Mutations in a nanobody designed against an SCP domain-containing protein

Target, an SCP domain-containing protein from unclassified Moorena (possibly one domain of it): MANNSAQSWANHLASNGIFKHSNTNNVGENLFVSYTTASSVDTATLANQAVTNWYEEVSDYDYANPGFSGKTGHFTQVVWKNSTQLGCGAAQGVKTIQGRQYNAFYVVCQYGPAGNVLGQFPNNVMKP

Starting nanobody: QVQLQESGGGLVQAGGSLRLSCAASGSISSSAVMTWYRQAPGKQREWVATMFSNGRTDYASSVEGRFTLSRDNAKNTVYLQMNSLKPEDTAVYYCNLLQGGVSYWGQGTQVTVSS

Structure prediction before any mutation:
């Protein structure tokens, strides 16, 4: 897993003002975007927000009924035991929302091997 | 789409108190995280306090013991009670909400603490 792939996708999102998965084969992927009027965002703040946003889905995860959900998929990828490689990239673009222009700061992280595989949640998403 | 509106800012003497509100509208996730940041003139925006989805709170050391987060039963409003205010607390205070891979920012509310 190379940071180049995640960075290339972050650049693509920023250049096109879009927010969608790359569908890169054999990787899991978490996406994050921050819309703000601030001209810059400290990288540590951006990274902390991304991880916090993704992990906090743990509050919706039901360990008694493990599986995939759109509400918990970021969390389960973050903690996926068998995902042993991580590459991340970040990029800045612009986005107009309801007639107002914002800077858009993207974070893309890709995980190898991909997580969120049906049938594998109990062994990869462990109770604390 | 989520929209955030801060309120409660103003001018207050050192040692005084203010209560900031951040009201969120739109579809709010049960895993949402609400955070206060502030930005003083000429400085970078700094983290102040975070309310996690389970109600746990965490504070910057510069405000711990003086600032308290709370949440309305309606669950769409977070409050920042600011006590024992100091001139160095003067800043624009911004509310932030994290959910679903997206960070949302309010427009900010000015807090000015005079000596």
């Amino acid at each position: 897993m190379a940071n180049n792939s995640a960075q290339s996708w972050a650049n693509h999102l920023a250049s096109n003002g879009i927010f969608k998965h790359s569908n890169t084969n054999n990787v899991g992927e978490n996406l994050f975007v921050s819309y703000t009027t601030a001209s810059s965002v400290d990288t540590a703040t951006l990274a902390n927000q991304a991880v916090t946003n993704w992990y906090e889905e743990v509050s919706d995860y039901d360990y008694a009924n493990p599986g995939f959900s759109g509400k918990t998929g970021h969390f389960t990828q973050v903690v996926w035991k068998n995902s042993t490689q991580l590459g991340c990239g970040a990029a800045q673009g612009v986005k107009t929302i309801q007639g107002r222009q914002y800077n858009a700061f993207y974070v893309v992280c890709q995980y190898g091997p991909a997580g969120n595989v049906l049938g594998q949640f109990p062994n990869n998403v462990m109770k604390p | 789409q989520v929209q955030l509106q801060e309120s409660g800012g103003g001018l207050v003497q050192a040692g005084g108190s203010l209560r900031l509100s951040c009201a969120a509208s739109g579809s709010i996730s049960s895993s949402a995280v609400m955070t206060w940041y502030r930005q003083a003139p000429g400085k970078q925006r700094e983290w102040v306090a975070t309310m996690f989805s389970n109600g746990r709170t965490d504070y910057a050391s510069s405000v711990e013991g003086r600032f308290t987060l709370s949440r309305d039963n309606a669950k769409n409003t977070v409050y920042l009670q600011m006590n024992s205010l100091k001139p160095e607390d003067t800043a624009v205070y911004y509310c932030n909400l994290l959910q679903g891979g997206v960070s949302y920012w309010g427009q900010g509310t000015q807090v000015t603490v005079s000596s």

The site combines a helical face, including target Q49, T52, N53, E56, S59 and D60, with a strand running from target F32 to T36. The binder's CDR1 and CDR2 meet the helical face, while CDR3 lies between it and the strand. Numbering is sequential along each chain. All structures and effects described here come from computation, not from experiment.

What does the binder mutation N54->R in CDR2 do?

Prediction: Predicted affinity rises sharply. The asparagine only grazes target E56, whereas arginine rests against target S59. Its longer reach and positive charge probably suit this acidic end of the site. This candidate becomes the running best.

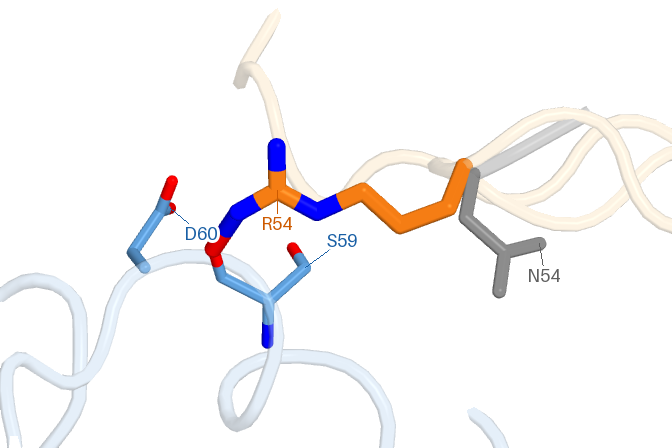
N54->R near target S59 and D60, with the old side chain gray, the new one orange and target residues blue. Throughout, dashed lines are the polar contacts of just the one model drawn; the text follows the consensus of the predictions, so the two can differ.

How does V102->F in CDR3 compare with the running best?

Prediction: Predicted binding is essentially unchanged. Valine touches target V33 and Y35, and its backbone hydrogen-bonds to target N53. Phenylalanine instead lies against target Y35, I97 and Y102 in a shifted pose. The framework gains contact with target N48, but binder S30 loses its hydrogen bond to target D60. Gains and losses may cancel, and the mutation is not kept.

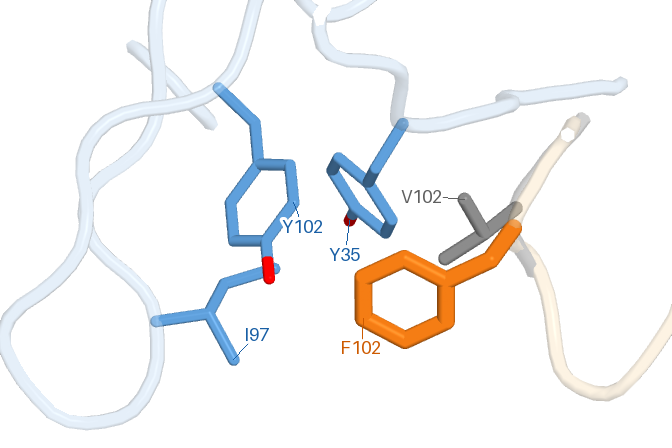
V102->F near target Y35, I97 and Y102, with the old binder laid onto the new pose.

What follows from N96->S in CDR3?

Prediction: The mutation is expected to reduce affinity. Asparagine hydrogen-bonds to target Q49, which serine scarcely reaches. Serine is also polar but appears too short for the job, so N96 stays.

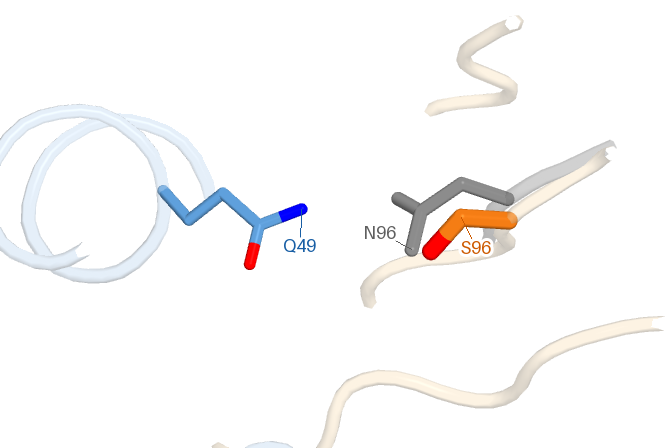
N96->S beside target Q49.

What is the effect of S103->T in CDR3?

Prediction: The candidate is far less likely to bind, by the model. Serine sits against target F32 and S34, pairs its backbone with that of target V33, and hydrogen-bonds to target Q49. Threonine yields no reliable pose and is dropped. Its extra methyl group may crowd the closely paired backbones.

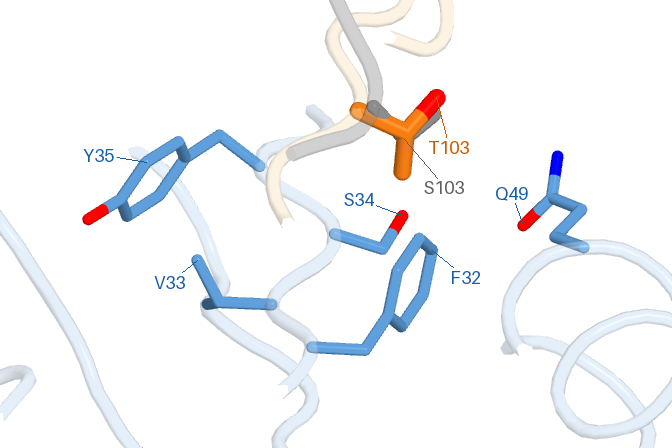
S103->T with target F32, V33, S34, Y35 and Q49.

How does the CDR2 pair F52->D/S53->N fare?

Prediction: Predicted binding is greatly reduced. In the running best, F52 and S53 both lean on target E56, and the serine hydrogen-bonds to target E56 and S59. The candidate cannot be placed with confidence. Aspartate may be repelled by the nearby glutamate, but the mutations are not tested separately. Neither is kept.

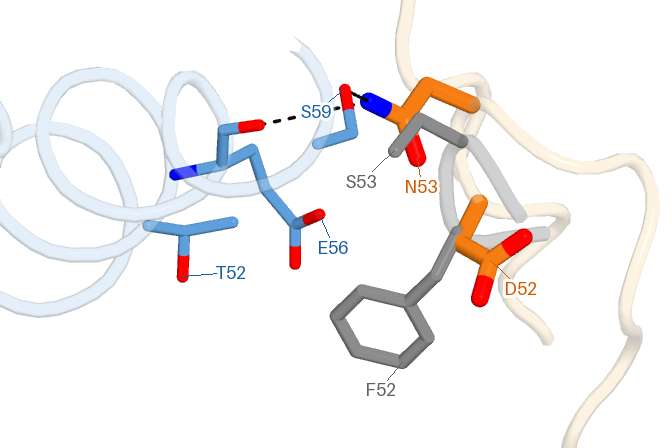
F52->D/S53->N with target T52, E56 and S59.

What happens with V33->I in the binder's CDR1?

Prediction: Predicted affinity falls steeply. Both side chains contact target T52 and E56, and the differences appear in CDR3. Binder S103 gains a backbone hydrogen bond to target Y35, while binder G100 and V102 lose theirs to target N53. The added bulk may disturb how this loop sits. The running best stands.

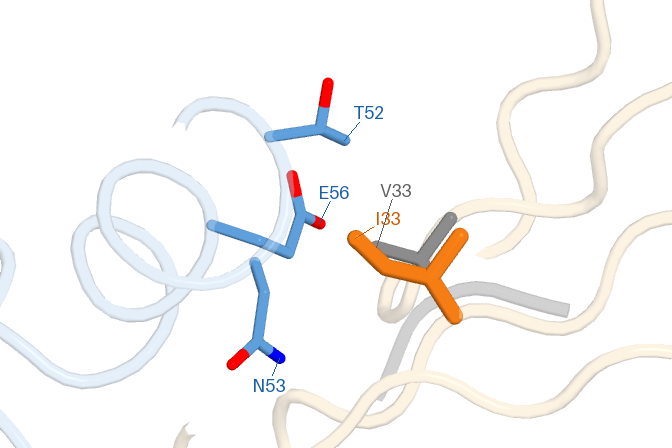
V33->I with target T52, N53 and E56.

What does S30->N/G101->H, spanning CDR1 and CDR3, do?

Prediction: The predicted effect is strongly negative. Binder S30 hydrogen-bonds to target D60, and the backbone of binder G101 bonds to target V33 and N53. With both replaced, no dependable pose emerges, and the pair is discarded. Histidine may not fit where glycine approaches so closely, although the CDR1 change could contribute.

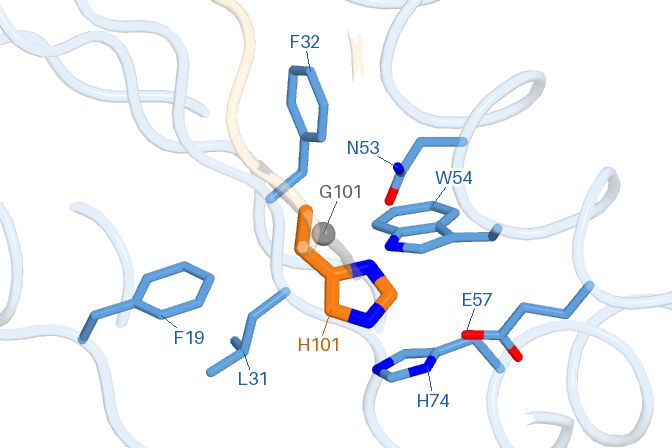
G101->H among target F19, L31, F32, N53, W54, E57 and H74.

What happens when V33->I/V102->F are made together?

Prediction: Predicted binding is improved. Isoleucine retains the contacts with target T52 and E56, while phenylalanine meets the hydrophobic side chains of target Y35, I97 and Y102. The pose shifts: binder Y37 and W47 engage target N48, and binder F52 reaches target T52. Losses include the hydrogen bonds from binder S30 to target D60 and from binder Y37 to target Q49.

Neither mutation helps alone, so the gain belongs to the combination. Perhaps the pose associated with phenylalanine accommodates the larger isoleucine. Both join R54 in the running best.

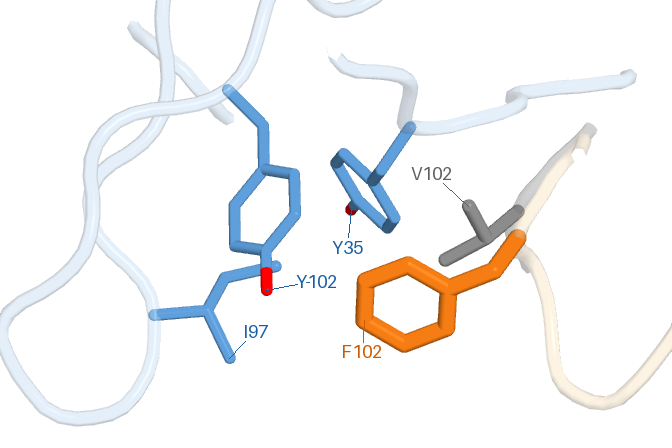
V102->F with target Y35, I97 and Y102, the old binder overlaid on the new pose.

How does F52->T in CDR2 affect this running best?

Prediction: Predicted affinity holds about level. The ring covers target T52, Y55 and E56, whereas threonine touches and hydrogen-bonds to target E56. Binder R56 gains a salt bridge to that glutamate, while binder I33, S53 and R54 give up some contact. Polar interactions seem to compensate for lost packing. F52 stays.

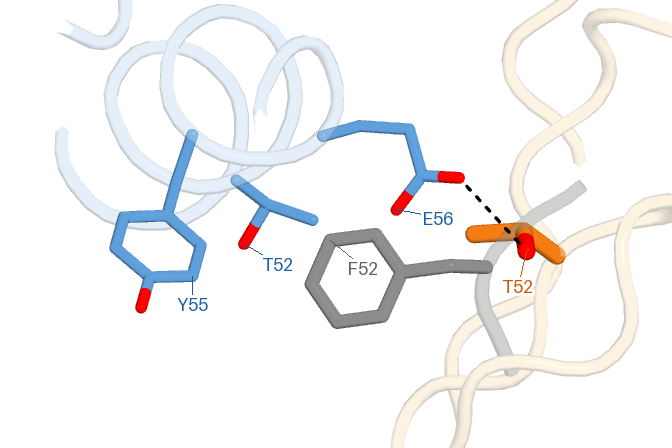
F52->T with target T52, Y55 and E56.

What comes of R54->T/G101->F, in CDR2 and CDR3?

Prediction: The predicted effect is roughly neutral. Arginine now hydrogen-bonds to the backbone of target S59 and forms a salt bridge with target D60, and threonine does neither. Phenylalanine preserves glycine's backbone pairing, now with target Y35, and adds packing against target V33 and Y35. That gain may offset the loss. The running best is unchanged.

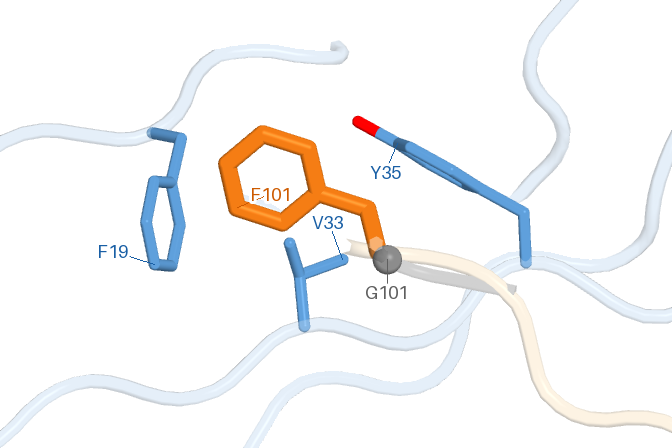
G101->F with target F19, V33 and Y35.

How does L98->V/G101->W in CDR3 fare?

Prediction: This pair is expected to reduce affinity substantially. Leucine contacts target F32 and N53, while the shorter valine only brushes target Q49 and N53. Tryptophan makes the same contacts as phenylalanine does at position 101. This suggests that lost packing at 98 is costly, though tryptophan's bulk cannot be excluded. Neither is carried forward.

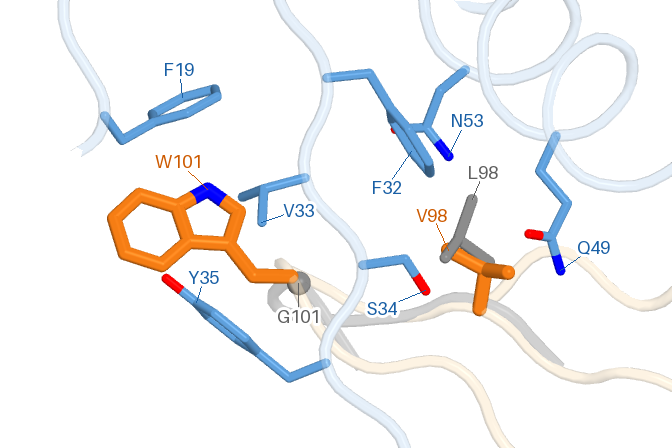
L98->V/G101->W with target F19, F32, V33, S34, Y35, Q49 and N53.

What does N96->D in CDR3 do?

Prediction: Predicted affinity falls markedly. Both residues hydrogen-bond to target Q49, so the contacts do not explain the result. One possibility is that a negative charge is costly in a partly buried position. N96 is retained.

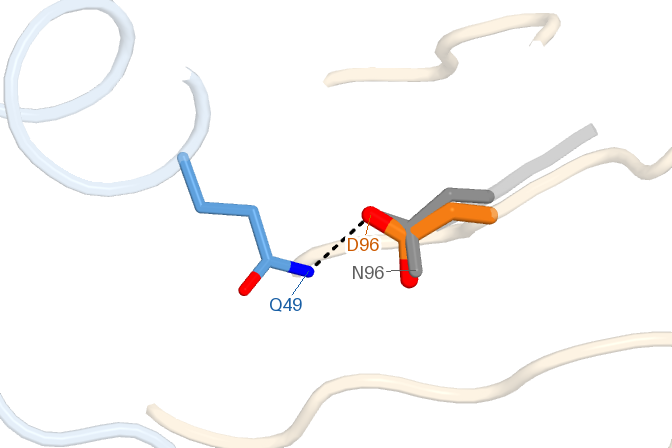
N96->D beside target Q49.

What is the effect of R54->N/F102->Q, in CDR2 and CDR3?

Prediction: By the model, the candidate is much less likely to bind. It gives up the arginine that engages target S59 and D60, along with the ring against target Y35, I97 and Y102, and no trustworthy pose results. Neutral amides probably replace neither the charge nor the hydrophobic surface. The pair is set aside.

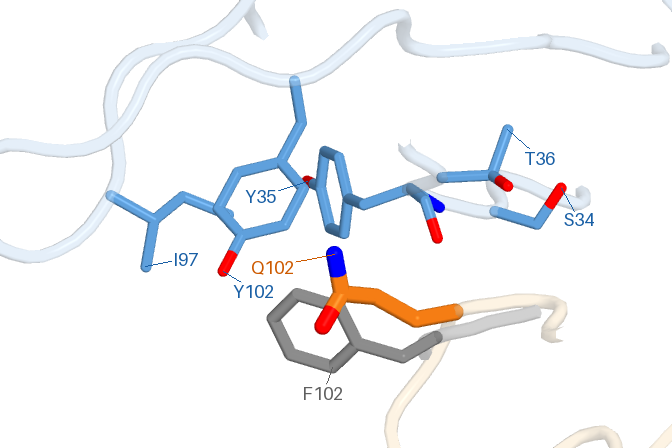
F102->Q with target S34, Y35, T36, I97 and Y102, the candidate laid onto the earlier design's pose.

How does I33->N/F52->R, in CDR1 and CDR2, compare?

Prediction: Predicted binding is severely reduced. Asparagine hardly reaches target T52 and E56, where isoleucine packs. Arginine trades the ring's broad contact for a salt bridge to target E56, and binder R54 and R56 lose packing against target S59 and Y55, respectively. The charge pair apparently cannot make up for so much lost surface, and neither mutation is kept.

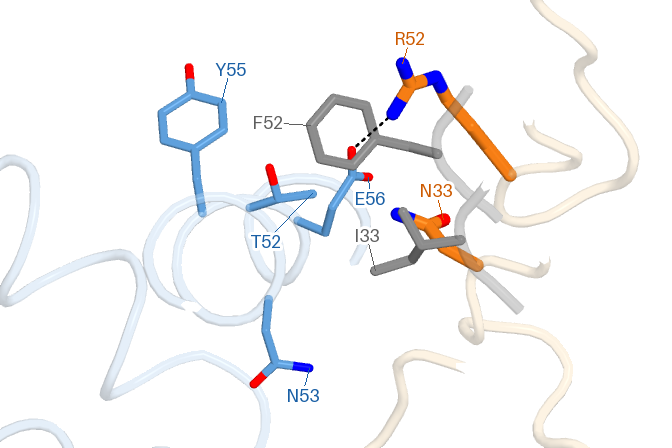
I33->N/F52->R with target T52, N53, Y55 and E56.

What follows from S53->G/F102->M, in CDR2 and CDR3?

Prediction: The predicted effect is large and negative. Glycine loses serine's hydrogen bonding to target E56. Methionine still meets target Y35 and Y102 but misses target I97, and binder F52 parts from target Y55. Either mutation could be responsible, and the running best stands.

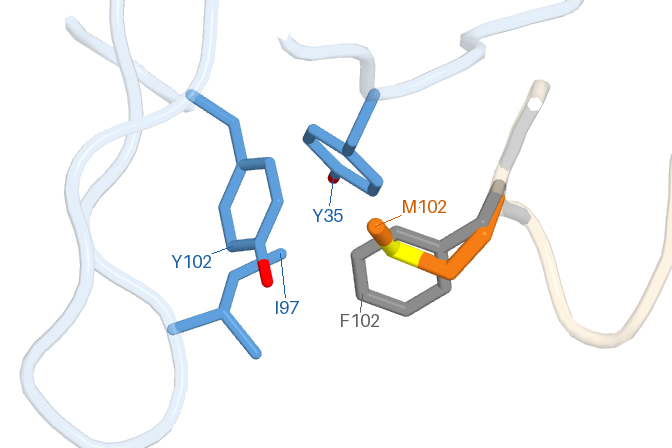
F102->M with target Y35, I97 and Y102.

What does L98->M in CDR3 do?

Prediction: The mutation is expected to enhance affinity. Leucine touches target F32 and N53, whereas methionine lies against target F32, Q49 and T52. Its flexible, unbranched chain probably fits better between strand and helix. This candidate becomes the running best.

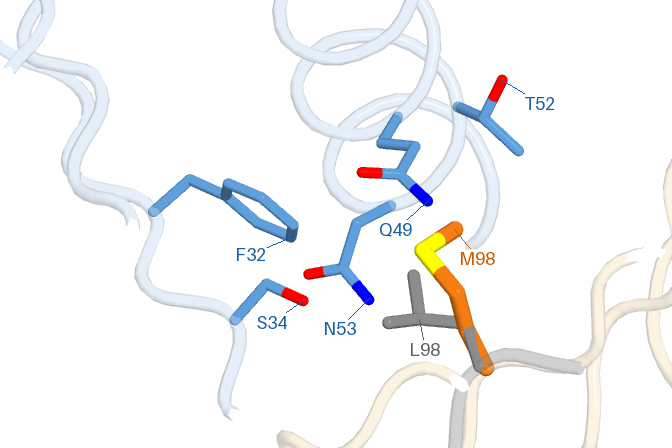
L98->M with target F32, S34, Q49, T52 and N53.

The best design overall carries V33->I/N54->R/L98->M/V102->F, and its predicted binding is far better than that of the start, with a confidently modelled interface.

Final nanobody: QVQLQESGGGLVQAGGSLRLSCAASGSISSSAIMTWYRQAPGKQREWVATMFSRGRTDYASSVEGRFTLSRDNAKNTVYLQMNSLKPEDTAVYYCNLMQGGFSYWGQGTQVTVSS

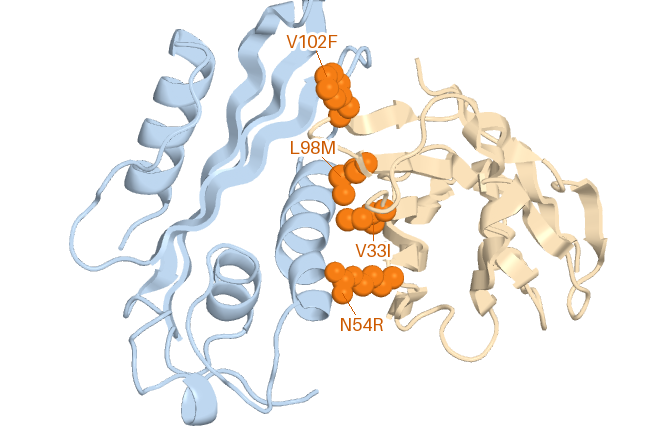
The whole final complex, target pale blue and binder pale orange, with side chains that differ from the start as orange spheres.

Along the target's strand, the predictions favor hydrophobic packing around close backbone pairing. Binder M98 spans target F32 and the helix, binder F102 meets target Y35, I97 and Y102, and the backbones of binder G101 and S103 pair with target Y35. The benefit of binder F102 appears only together with binder I33, which rests on target T52 and E56.

On the helical face, they favor a long, positive side chain at binder position 54 for target S59 and D60, a small hydrogen-bonding serine at binder 53, and a neutral amide at binder 96. Binder position 52 accepts phenylalanine or threonine. In the binder, they argue against threonine at 103, serine or aspartate at 96, and isoleucine at 33 without its aromatic partner. Charged residues at 52, a shorter side chain at 98, histidine or tryptophan at 101, and polar replacements at 33 or 102 also look unfavorable, though that evidence comes only from paired mutations.